# Nanobody substitutions against a Clostridium botulinum glutaredoxin domain-containing protein

Target, a glutaredoxin domain-containing protein from Clostridium botulinum: MIKVIGKENCPKCYITKKRLTDNEINFQYIDFEKDLNEKEQNEYISIARKQGQMALPLLFKNNTLVKTEDIL

Starting nanobody, numbered sequentially along the chain: QVQLVESGGGSVQAGGSLRLSCAASGNTYSIQTMGWFRQGPGKEREGVASIIRFGGRTYYTDSVKGRFTISQDNAKNTIYLQMNSLKPEDTAMYFCAGSRTVRVGLLRPEDVDYWGRGTQVTVSS

Predicted structure:
């Protein structure tokens, strides 16, 4: 299962959702600001920083952070 | 909390039409897909139609293609099901569904995060 962490008013998040759907990839979407408490937010920030990723959206395949290109 | 409220059900003669509505309220920001399921007497709940909110892509079960149309008004957080050429076998309780999952295809019951209470549709011969 692919998980996408995004937010509102995020053009790259919208583009990512469209690219996944156009390639027939199912996913669950989670709003970073509205679906996550502070502890959960900090956990995702920590994972992203270790991988050098500093911007939404974040994509996970089986709990592993991936790039969109790697799953298309 | 998310609430889904269906309306538009009722009784109609075979060949008739009905339009169902489902208004979503509450914390709807995570809902990516909405759809309609139905459950007839003694049957399991089955998917009827679904719509992906971004882009508006739709999916239907085979038995309703060409007769039913799902649509959305995102400004009102509402989806619709226009049901034309109704048959007695369309008789069922119709449920609105909301999901955080984007599925390329009909929503499955296990994908659904929020269910409405249902609205009865009865088609007499």
């Amino acid at each position: 299962m692919i998980k996408v962490i995004g937010k509102e008013n995020c053009p790259k998040c919208y583009i990512t959702k469209k690219r996944l759907t156009d390639n027939e990839i199912n996913f669950q979407y989670i709003d970073f600001e509205k679906d996550l408490n502070e502890k959960e937010q900090n956990e995702y920030i920590s994972i992203a920083r270790k991988q050098g990723q500093m911007a939404l959206p974040l994509l996970f395949k089986n709990n592993t952070l991936v790039k969109t290109e790697d799953i298309l | 909390q998310v609430q889904l409220v269906e309306s538009g059900g009722g009784s109609v003669q075979a060949g008739g039409s009905l339009r169902l509505s489902c208004a979503a309220s509450g914390n709807t920001y995570s809902i990516q897909t909405m759809g309609w399921f139905r459950q007839g007497p003694g049957k399991e709940r089955e998917g009827v139609a679904s719509i992906i909110r971004f882009g508006g892509r739709t999916y239907y079960t085979d038995s309703v293609k060409g007769r039913f149309t799902i649509s959305q008004d995102n400004a009102k957080n509402t989806i619709y099901l226009q049901m034309n050429s109704l048959k007695p076998e369309d008789t069922a309780m119709y449920f609105c569904a909301g999901s955080r999952t984007v599925r390329v295809g009909l929503l499955r019951p296990e994908d659904v995060d929020y269910w409405g209470r249902g609205t009865q549709v009865t088609v007499s011969s």

All structures and binding effects described here come from computational prediction, and none was measured.

## Trial 1: S30K + V104Y

S30K + V104Y was predicted to make the nanobody a far looser binder than the starting design. Originally, Ser30 in CDR1 hydrogen-bonded to target Asp35, while Val104 in CDR3 lay against target Thr21 and Glu24 and made a backbone hydrogen bond to Asn26. The variant could not be placed reliably on the target, leaving no new contacts to interpret, and both substitutions were dropped.

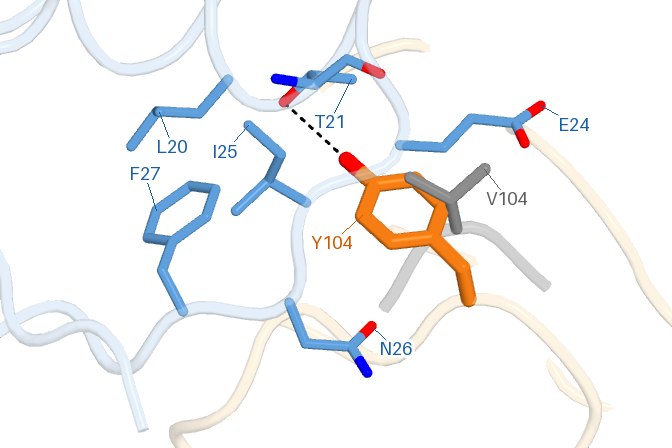
V104Y near target Thr21, Glu24 and Asn26, with the old side chain in gray, the new one in orange and target residues in blue. Dashes in these pictures mark polar contacts in a single prediction; some don't hold up in repeat predictions, and the text doesn't count them.

## Trial 2: R100F + V102W

With R100F + V102W, predicted binding fell sharply, so the starting design stayed. These CDR3 positions had paired backbone to backbone with a target strand, Arg100 with Tyr29 and Val102 with Phe27, whose side chain Val102 also touched. No dependable binding geometry emerged. Bulky aromatics may have kept the backbones apart, though neither was tested alone.

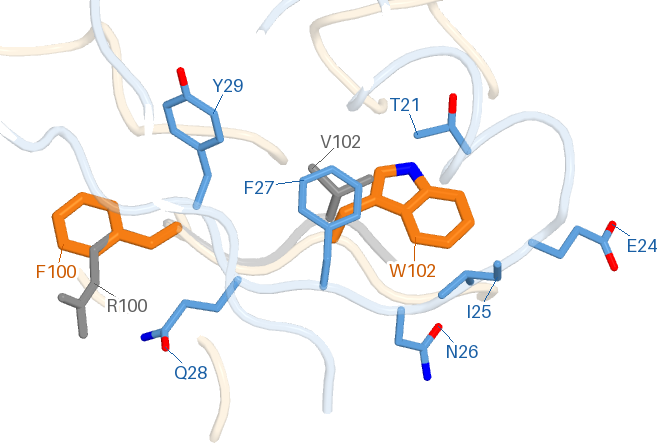
R100F + V102W beside target Phe27, Gln28 and Tyr29.

## Trial 3: Y29F + Q32F

The Y29F + Q32F variant was modelled as a much weaker binder than the starting design and was discarded. In CDR1, the binder's Tyr29 had rested on target Lys34, and Gln32 had hydrogen-bonded to target Lys17 while touching the target's own Tyr29. Phenylalanine removed side-chain hydrogen bonding at both positions, a possible cause, but the modelled complex was too uncertain to tell.

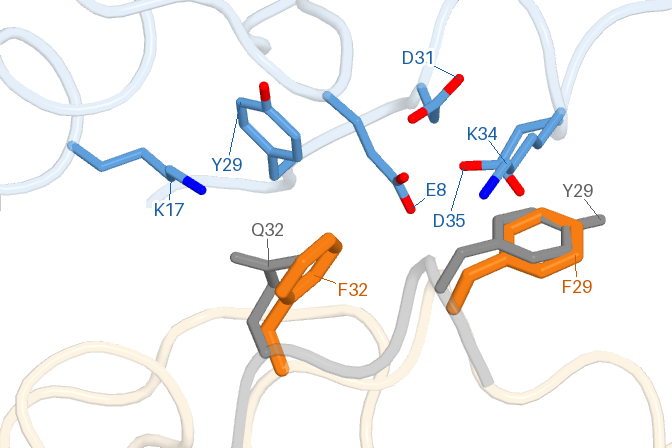
Y29F + Q32F near target Lys17, Tyr29 and Lys34.

## Trial 4: G55K + R100H

G55K + R100H enhanced predicted affinity and became the best design so far. Gly55 in CDR2 had only grazed target Tyr14, whereas lysine reached Asp22 on the target helix and formed a salt bridge. His100 kept the backbone bond to target Tyr29.

Nearby, binder Phe54 shifted from target Thr21 and Phe27 toward Lys18, and binder Arg57 lost its bond to the Thr21 backbone. Binder Tyr29 gained contact with target Asp31. The new charge pair was a plausible contributor, but the substitutions could not be credited separately.

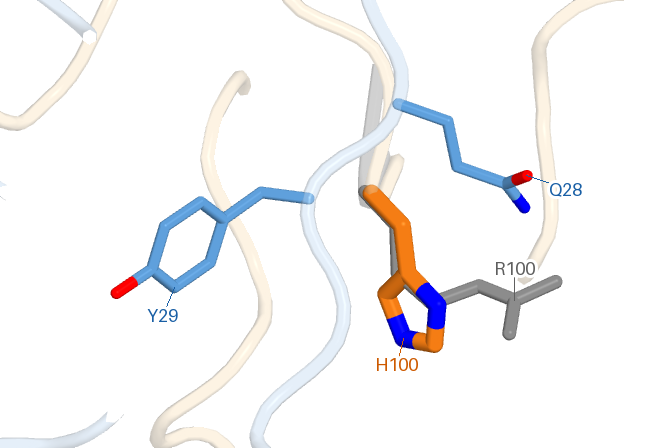
R100H beside target Gln28 and Tyr29.

## Trial 5: I52Y + V102I

I52Y + V102I likely loosened binding relative to the best design so far, and was not kept. Ile52 in CDR2 had scarcely reached target Thr21, and tyrosine now lay against it. Ile102 also reached Thr21 while preserving valine's contacts with target Phe27. The added contacts did not explain the loss, unless the larger side chains crowded one another around Thr21.

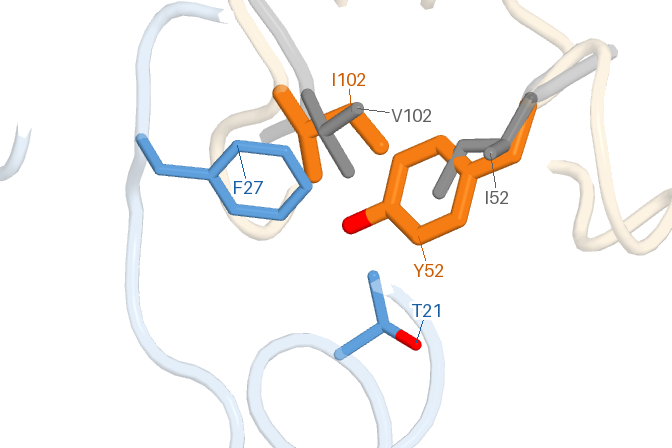
I52Y + V102I around target Thr21 and Phe27.

## Trial 6: F54I + H100R + V102G + V104F

When F54I + H100R + V102G + V104F were made together, computed binding dropped steeply, and none was retained. Phe54 had covered Tyr14, Lys17 and Lys18 on the target helix, while the CDR3 positions had bonded to target Tyr29, Phe27 and Asn26. The variant had no credible docked arrangement. Glycine might have made CDR3 too flexible, but no single substitution could be blamed.

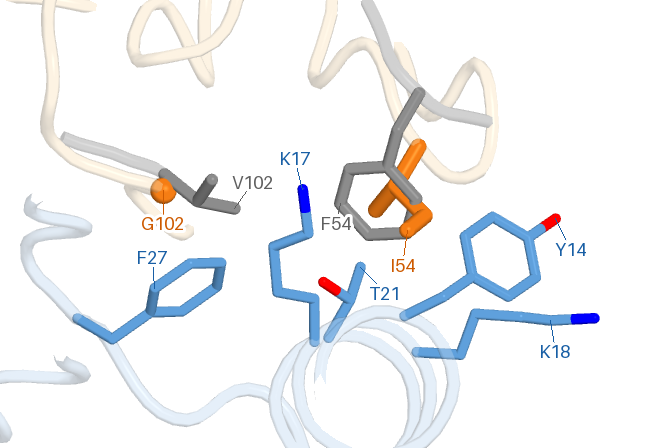
F54I and V102G near target Tyr14, Lys17, Lys18 and Phe27.

## Trial 7: Q32I + F54Y

The Q32I + F54Y variant was a weaker predicted binder than the best design so far and was set aside. Ile32 lay on target Phe27 and Tyr29 but could not make glutamine's hydrogen bond to Lys17. Tyr54 gave up target Tyr14, touched Lys17, Lys18 and Phe27, and hydrogen-bonded to Thr21 and the Lys17 backbone. Those new bonds perhaps did not repay what was lost.

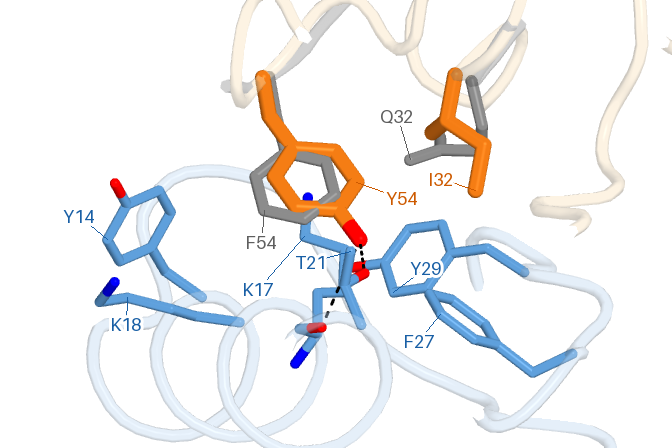
Q32I + F54Y with target Tyr14, Lys17, Thr21, Phe27 and Tyr29.

## Trial 8: Q32Y

The Q32Y substitution reduced predicted affinity, so glutamine stayed. Tyrosine still touched target Tyr29 but lost the hydrogen bond to Lys17, and binder His100 lost its backbone pairing with that same Tyr29. Taken with the phenylalanine and isoleucine variants, this suggested that position 32 suited a slim, polar side chain, and that a ring there could disturb CDR3.

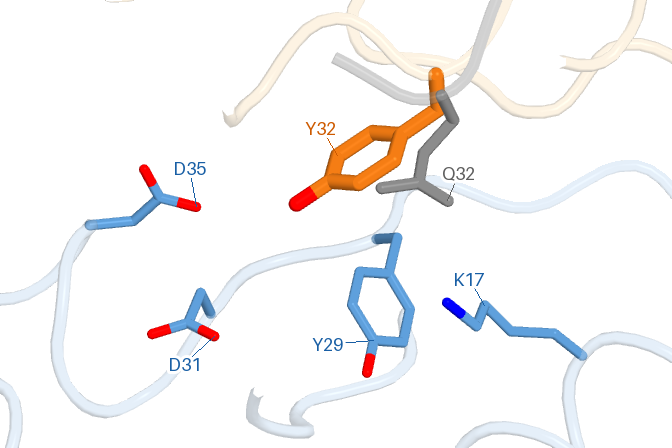
Q32Y near target Lys17 and Tyr29.

## Trial 9: V104K

V104K was predicted to tighten binding and was carried into the best design so far. Like valine, lysine lay along target Glu24 and kept the backbone bond to Asn26, but its amino group added a salt bridge to Glu24. Binder His100 also gained a hydrogen bond to the backbone of target Tyr29. Lysine probably helped by offering both a hydrocarbon stem and a complementary charge to this acidic loop.

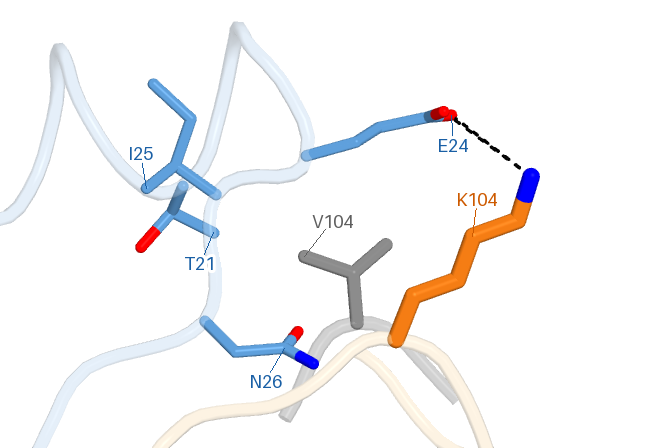
V104K beside target Glu24 and Asn26.

## Trial 10: S30R + V102A

Introducing S30R + V102A lowered computed binding, and the pair was not adopted. Arg30 turned serine's hydrogen bond with target Asp35 into a salt bridge, and Ala102 kept both the backbone bond and the side-chain contact with target Phe27. Binder Lys55 and Arg57 picked up contacts with target Thr21, while His100 lost its recently gained bond. These mostly favorable-looking changes offered no clear explanation.

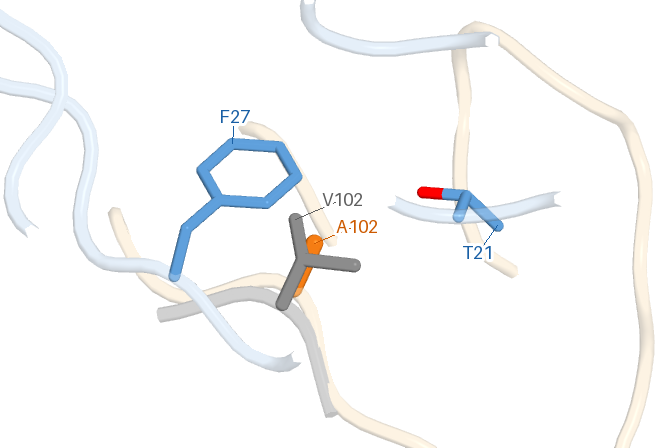
V102A near target Thr21 and Phe27.

## Trial 11: V102L

The V102L variant was predicted to bind far more weakly than the best design so far, so valine remained. Leucine kept the Phe27 contacts and reached target Thr21, as isoleucine had. Around it, binder Gln32 and Phe54 both lost hold of target Lys17, and His100 lost its extra bond to target Tyr29. New contacts elsewhere, including binder Thr101 with target Met1, did not compensate. I inferred that position 102 had little room, and that extra bulk displaced neighboring loops.

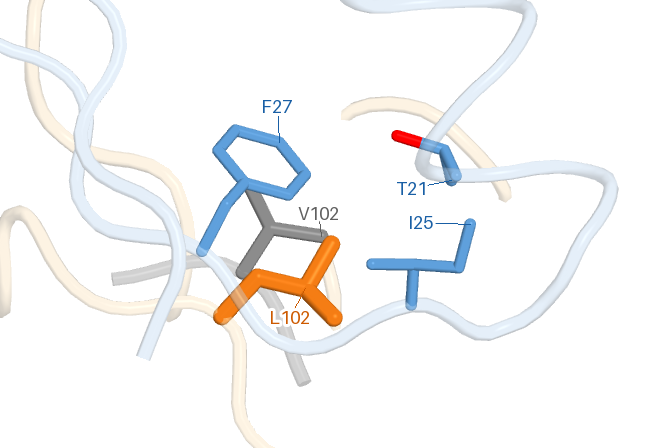
V102L among target Thr21, Ile25 and Phe27.

## Trial 12: S30R + F54L

S30R + F54L raised predicted affinity and gave the new best design so far. Arg30 formed the salt bridge with target Asp35 and also lay along Asp31 and Lys34. Leu54 kept phenylalanine's contacts with target Tyr14 and Lys17, exchanged Phe27 for Lys18, and made a backbone hydrogen bond to Lys18.

Binder Tyr29 gained contacts with target Lys7 and Lys17, although Lys55 lost its salt bridge to target Asp22. Since S30R had accompanied a loss in trial 10, its effect probably depended on its partner; the smaller leucine may have let both loops settle differently.

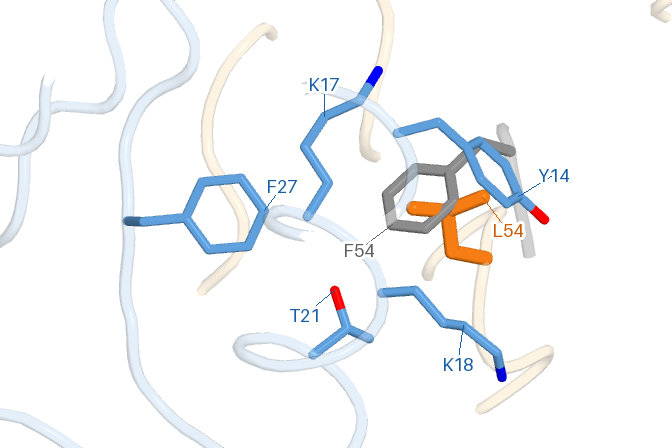
F54L against target Tyr14, Lys17 and Lys18, with Phe27 nearby.

## Trial 13: T101I + V102A

T101I + V102A likely left binding neither tighter nor looser, and the best design so far stood. Thr101 in CDR3 had only brushed the target, whereas isoleucine rested on Met1 and Gln28. Ala102 again preserved the Phe27 contacts. Binder Gln32 moved from target Lys17 to Phe27, and Lys104 lost its salt bridge to target Glu24, so gains and losses may have cancelled.

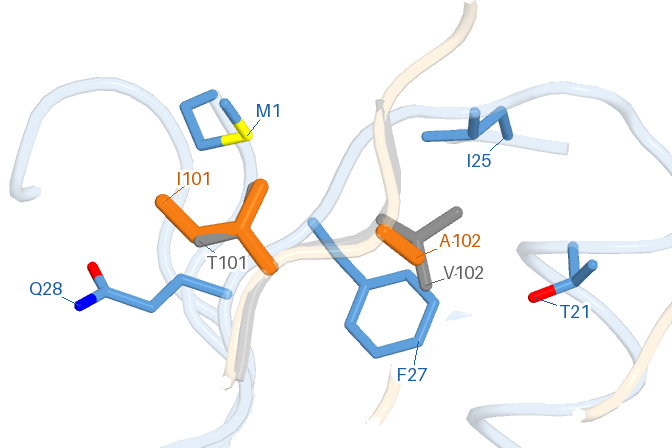
T101I + V102A near target Met1, Phe27 and Gln28.

## Trial 14: R30T

With R30T, modelled binding went down steeply, so arginine was retained. Threonine touched target Asp31 and Asp35 but lost the salt bridge and the Lys34 contact. Binder Tyr29, Gln32 and Leu54 also lost interactions with target Lys17 or Lys18, and restoring the bridge from binder Lys55 to target Asp22 did not rescue the design. This single substitution suggested that Arg30's reach and charge helped seat the surrounding loops.

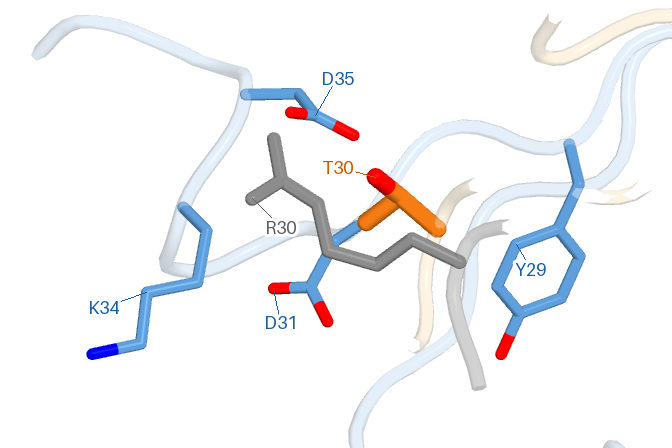
R30T near target Asp31, Lys34 and Asp35.

## Trial 15: R30S + L54D + T101Q + K104V

The R30S + L54D + T101Q + K104V variant was a far weaker predicted binder than the best design so far and was rejected. It removed the charges that had paired with target Asp35 and Glu24, put a carboxylate where leucine had lain against the target helix, and lengthened the lightly engaged residue 101. No trustworthy complex was obtained, so the contributions could not be separated.

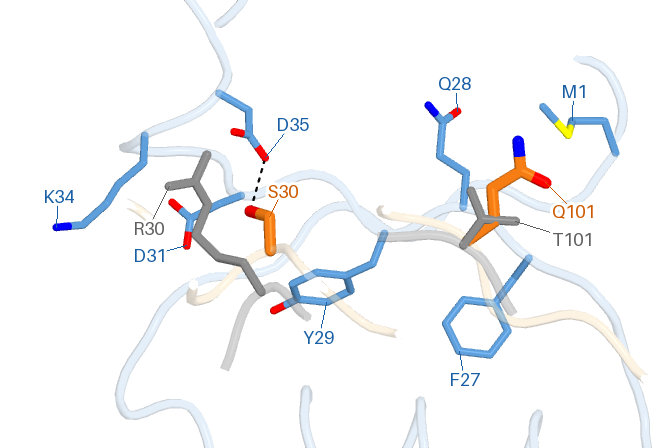
R30S and T101Q near target Met1, Gln28, Lys34 and Asp35.

## Trial 16: H100R + K104V

H100R + K104V greatly reduced predicted affinity, and neither reversion was kept. Arg100 preserved the backbone pairing with target Tyr29 and added a salt bridge to Asp35, while Val104 stayed against target Glu24 without lysine's charge. Binder Tyr29 lost contacts with target Lys7, Lys17 and Tyr29. Binder Lys55 regained target Asp22 but came close to the like-charged Lys18. The new salt bridges apparently could not offset these disturbances.

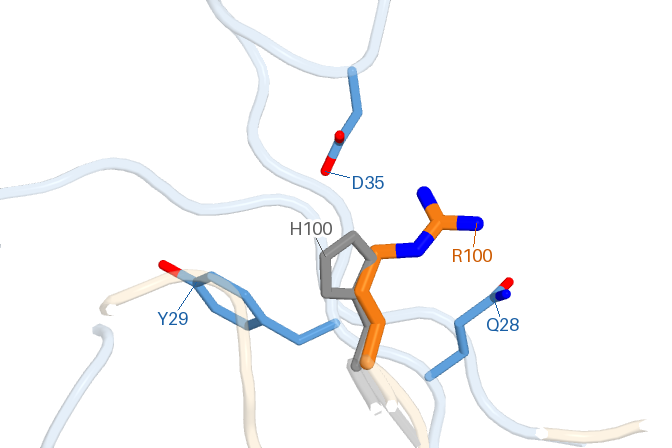
H100R near target Gln28, Tyr29 and Asp35.

## Trial 17: R57Q + V102A + K104F + P109E

R57Q + V102A + K104F + P109E was predicted to make a tighter binder and became the best design so far. Phe104 gave up the salt bridge but spread across target Thr21, Glu24 and Ile25, keeping the backbone bond to Asn26. Ala102 held on to target Phe27, which binder Gln32 now touched in place of Lys17. Positions 57 in CDR2 and 109 in CDR3 had no lasting target contact before or after.

Alanine may have left room for the ring, which had fared poorly alongside glycine and other substitutions in trial 6. None of the four substitutions was isolated, however.

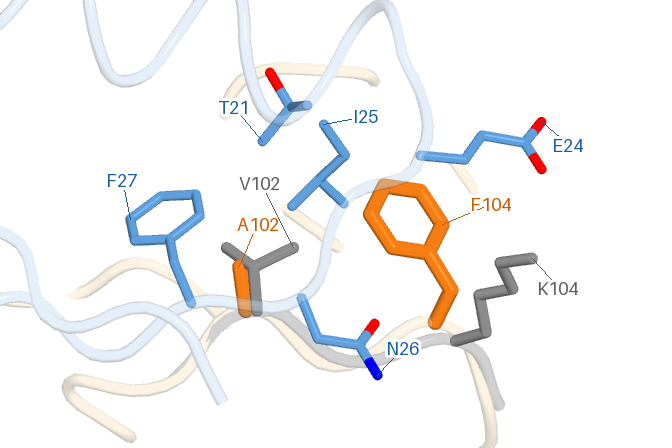
V102A and K104F against target Thr21, Glu24, Ile25 and Phe27.

## Trial 18: R103L

When R103L was made, predicted binding fell heavily, and arginine stayed. Arg103 in CDR3 had lain against target Asn26. With leucine, the nanobody docked differently: residue 103 sat among target Phe32, Met54, Ala55, Leu56 and Leu58 and paired with the Met54 backbone. An exposed hydrophobic side chain seemed to have drawn the loop to a competing greasy patch.

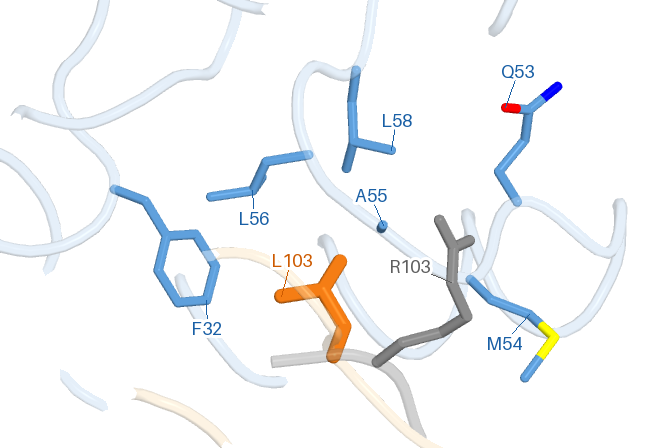
R103L near target Phe32, Met54, Ala55, Leu56 and Leu58, with the old binder superimposed on the new pose.

## Trial 19: L54F + F104Y

The L54F + F104Y variant was computed to bind much more weakly than the best design so far and was not kept. Phe54 still covered the target helix but lost leucine's backbone bond to Lys18. Tyr104 retained target Glu24 and Asn26 but no longer touched Thr21 or Ile25, perhaps because its hydroxyl was awkward to bury there. Either substitution could have driven the loss.

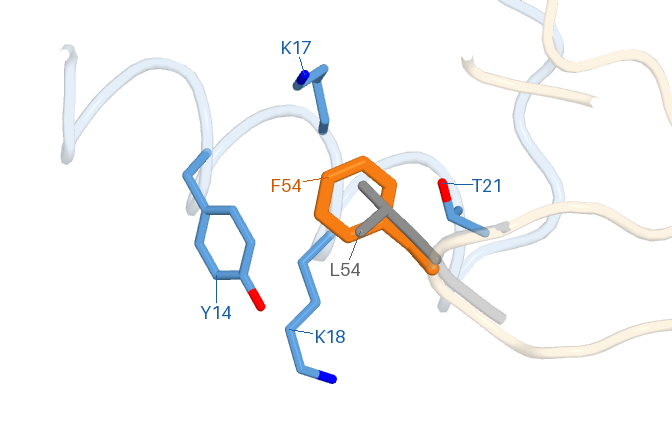
L54F against target Tyr14, Lys17, Lys18 and Thr21.

## What the predictions favor for this target

The best design overall came from trial 17. It carried S30R + F54L + G55K + R57Q + R100H + V102A + V104F + P109E and was predicted, with a confidently modelled interface, to bind far better than the starting nanobody.

Its sequence: QVQLVESGGGSVQAGGSLRLSCAASGNTYRIQTMGWFRQGPGKEREGVASIIRLKGQTYYTDSVKGRFTISQDNAKNTIYLQMNSLKPEDTAMYFCAGSHTARFGLLREEDVDYWGRGTQVTVSS

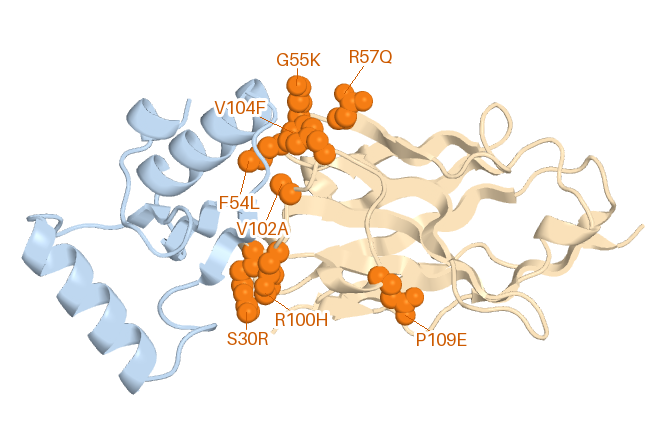
The final complex, with the target in pale blue, the binder in pale orange and side chains that differ from the start as orange spheres.

In CDR3, the predictions favored backbone pairing of binder positions 100 and 102 with target Tyr29 and Phe27, using histidine at 100 and a small side chain, alanine or valine, at 102. Position 104 bonded to target Asn26 and suited either lysine, pairing with Glu24, or, in the final combination, phenylalanine covering Thr21, Glu24 and Ile25. Arg103 appeared to keep the nanobody at this site.

In CDR1, they favored a long, positive arginine at 30 for target Asp35 and glutamine at 32 beside target Phe27 and Tyr29. Binder Tyr29 ended up touching target Lys7 and Glu8 and hydrogen-bonding to Asp31 and Lys34. In CDR2, the preferred designs had a moderately sized hydrophobe, leucine, at 54 against the target helix. Lysine at 55 finally paired with target Glu24, though its individual value was never established.

The predictions argued against extra bulk at 102, aromatics at 32, a short replacement for Arg30 and leucine at 103. Tyrosine at 104 was also suspect, although it was only tested in pairs. Added contacts or salt bridges were no guarantee of better predicted binding, particularly when neighboring loops lost their grip.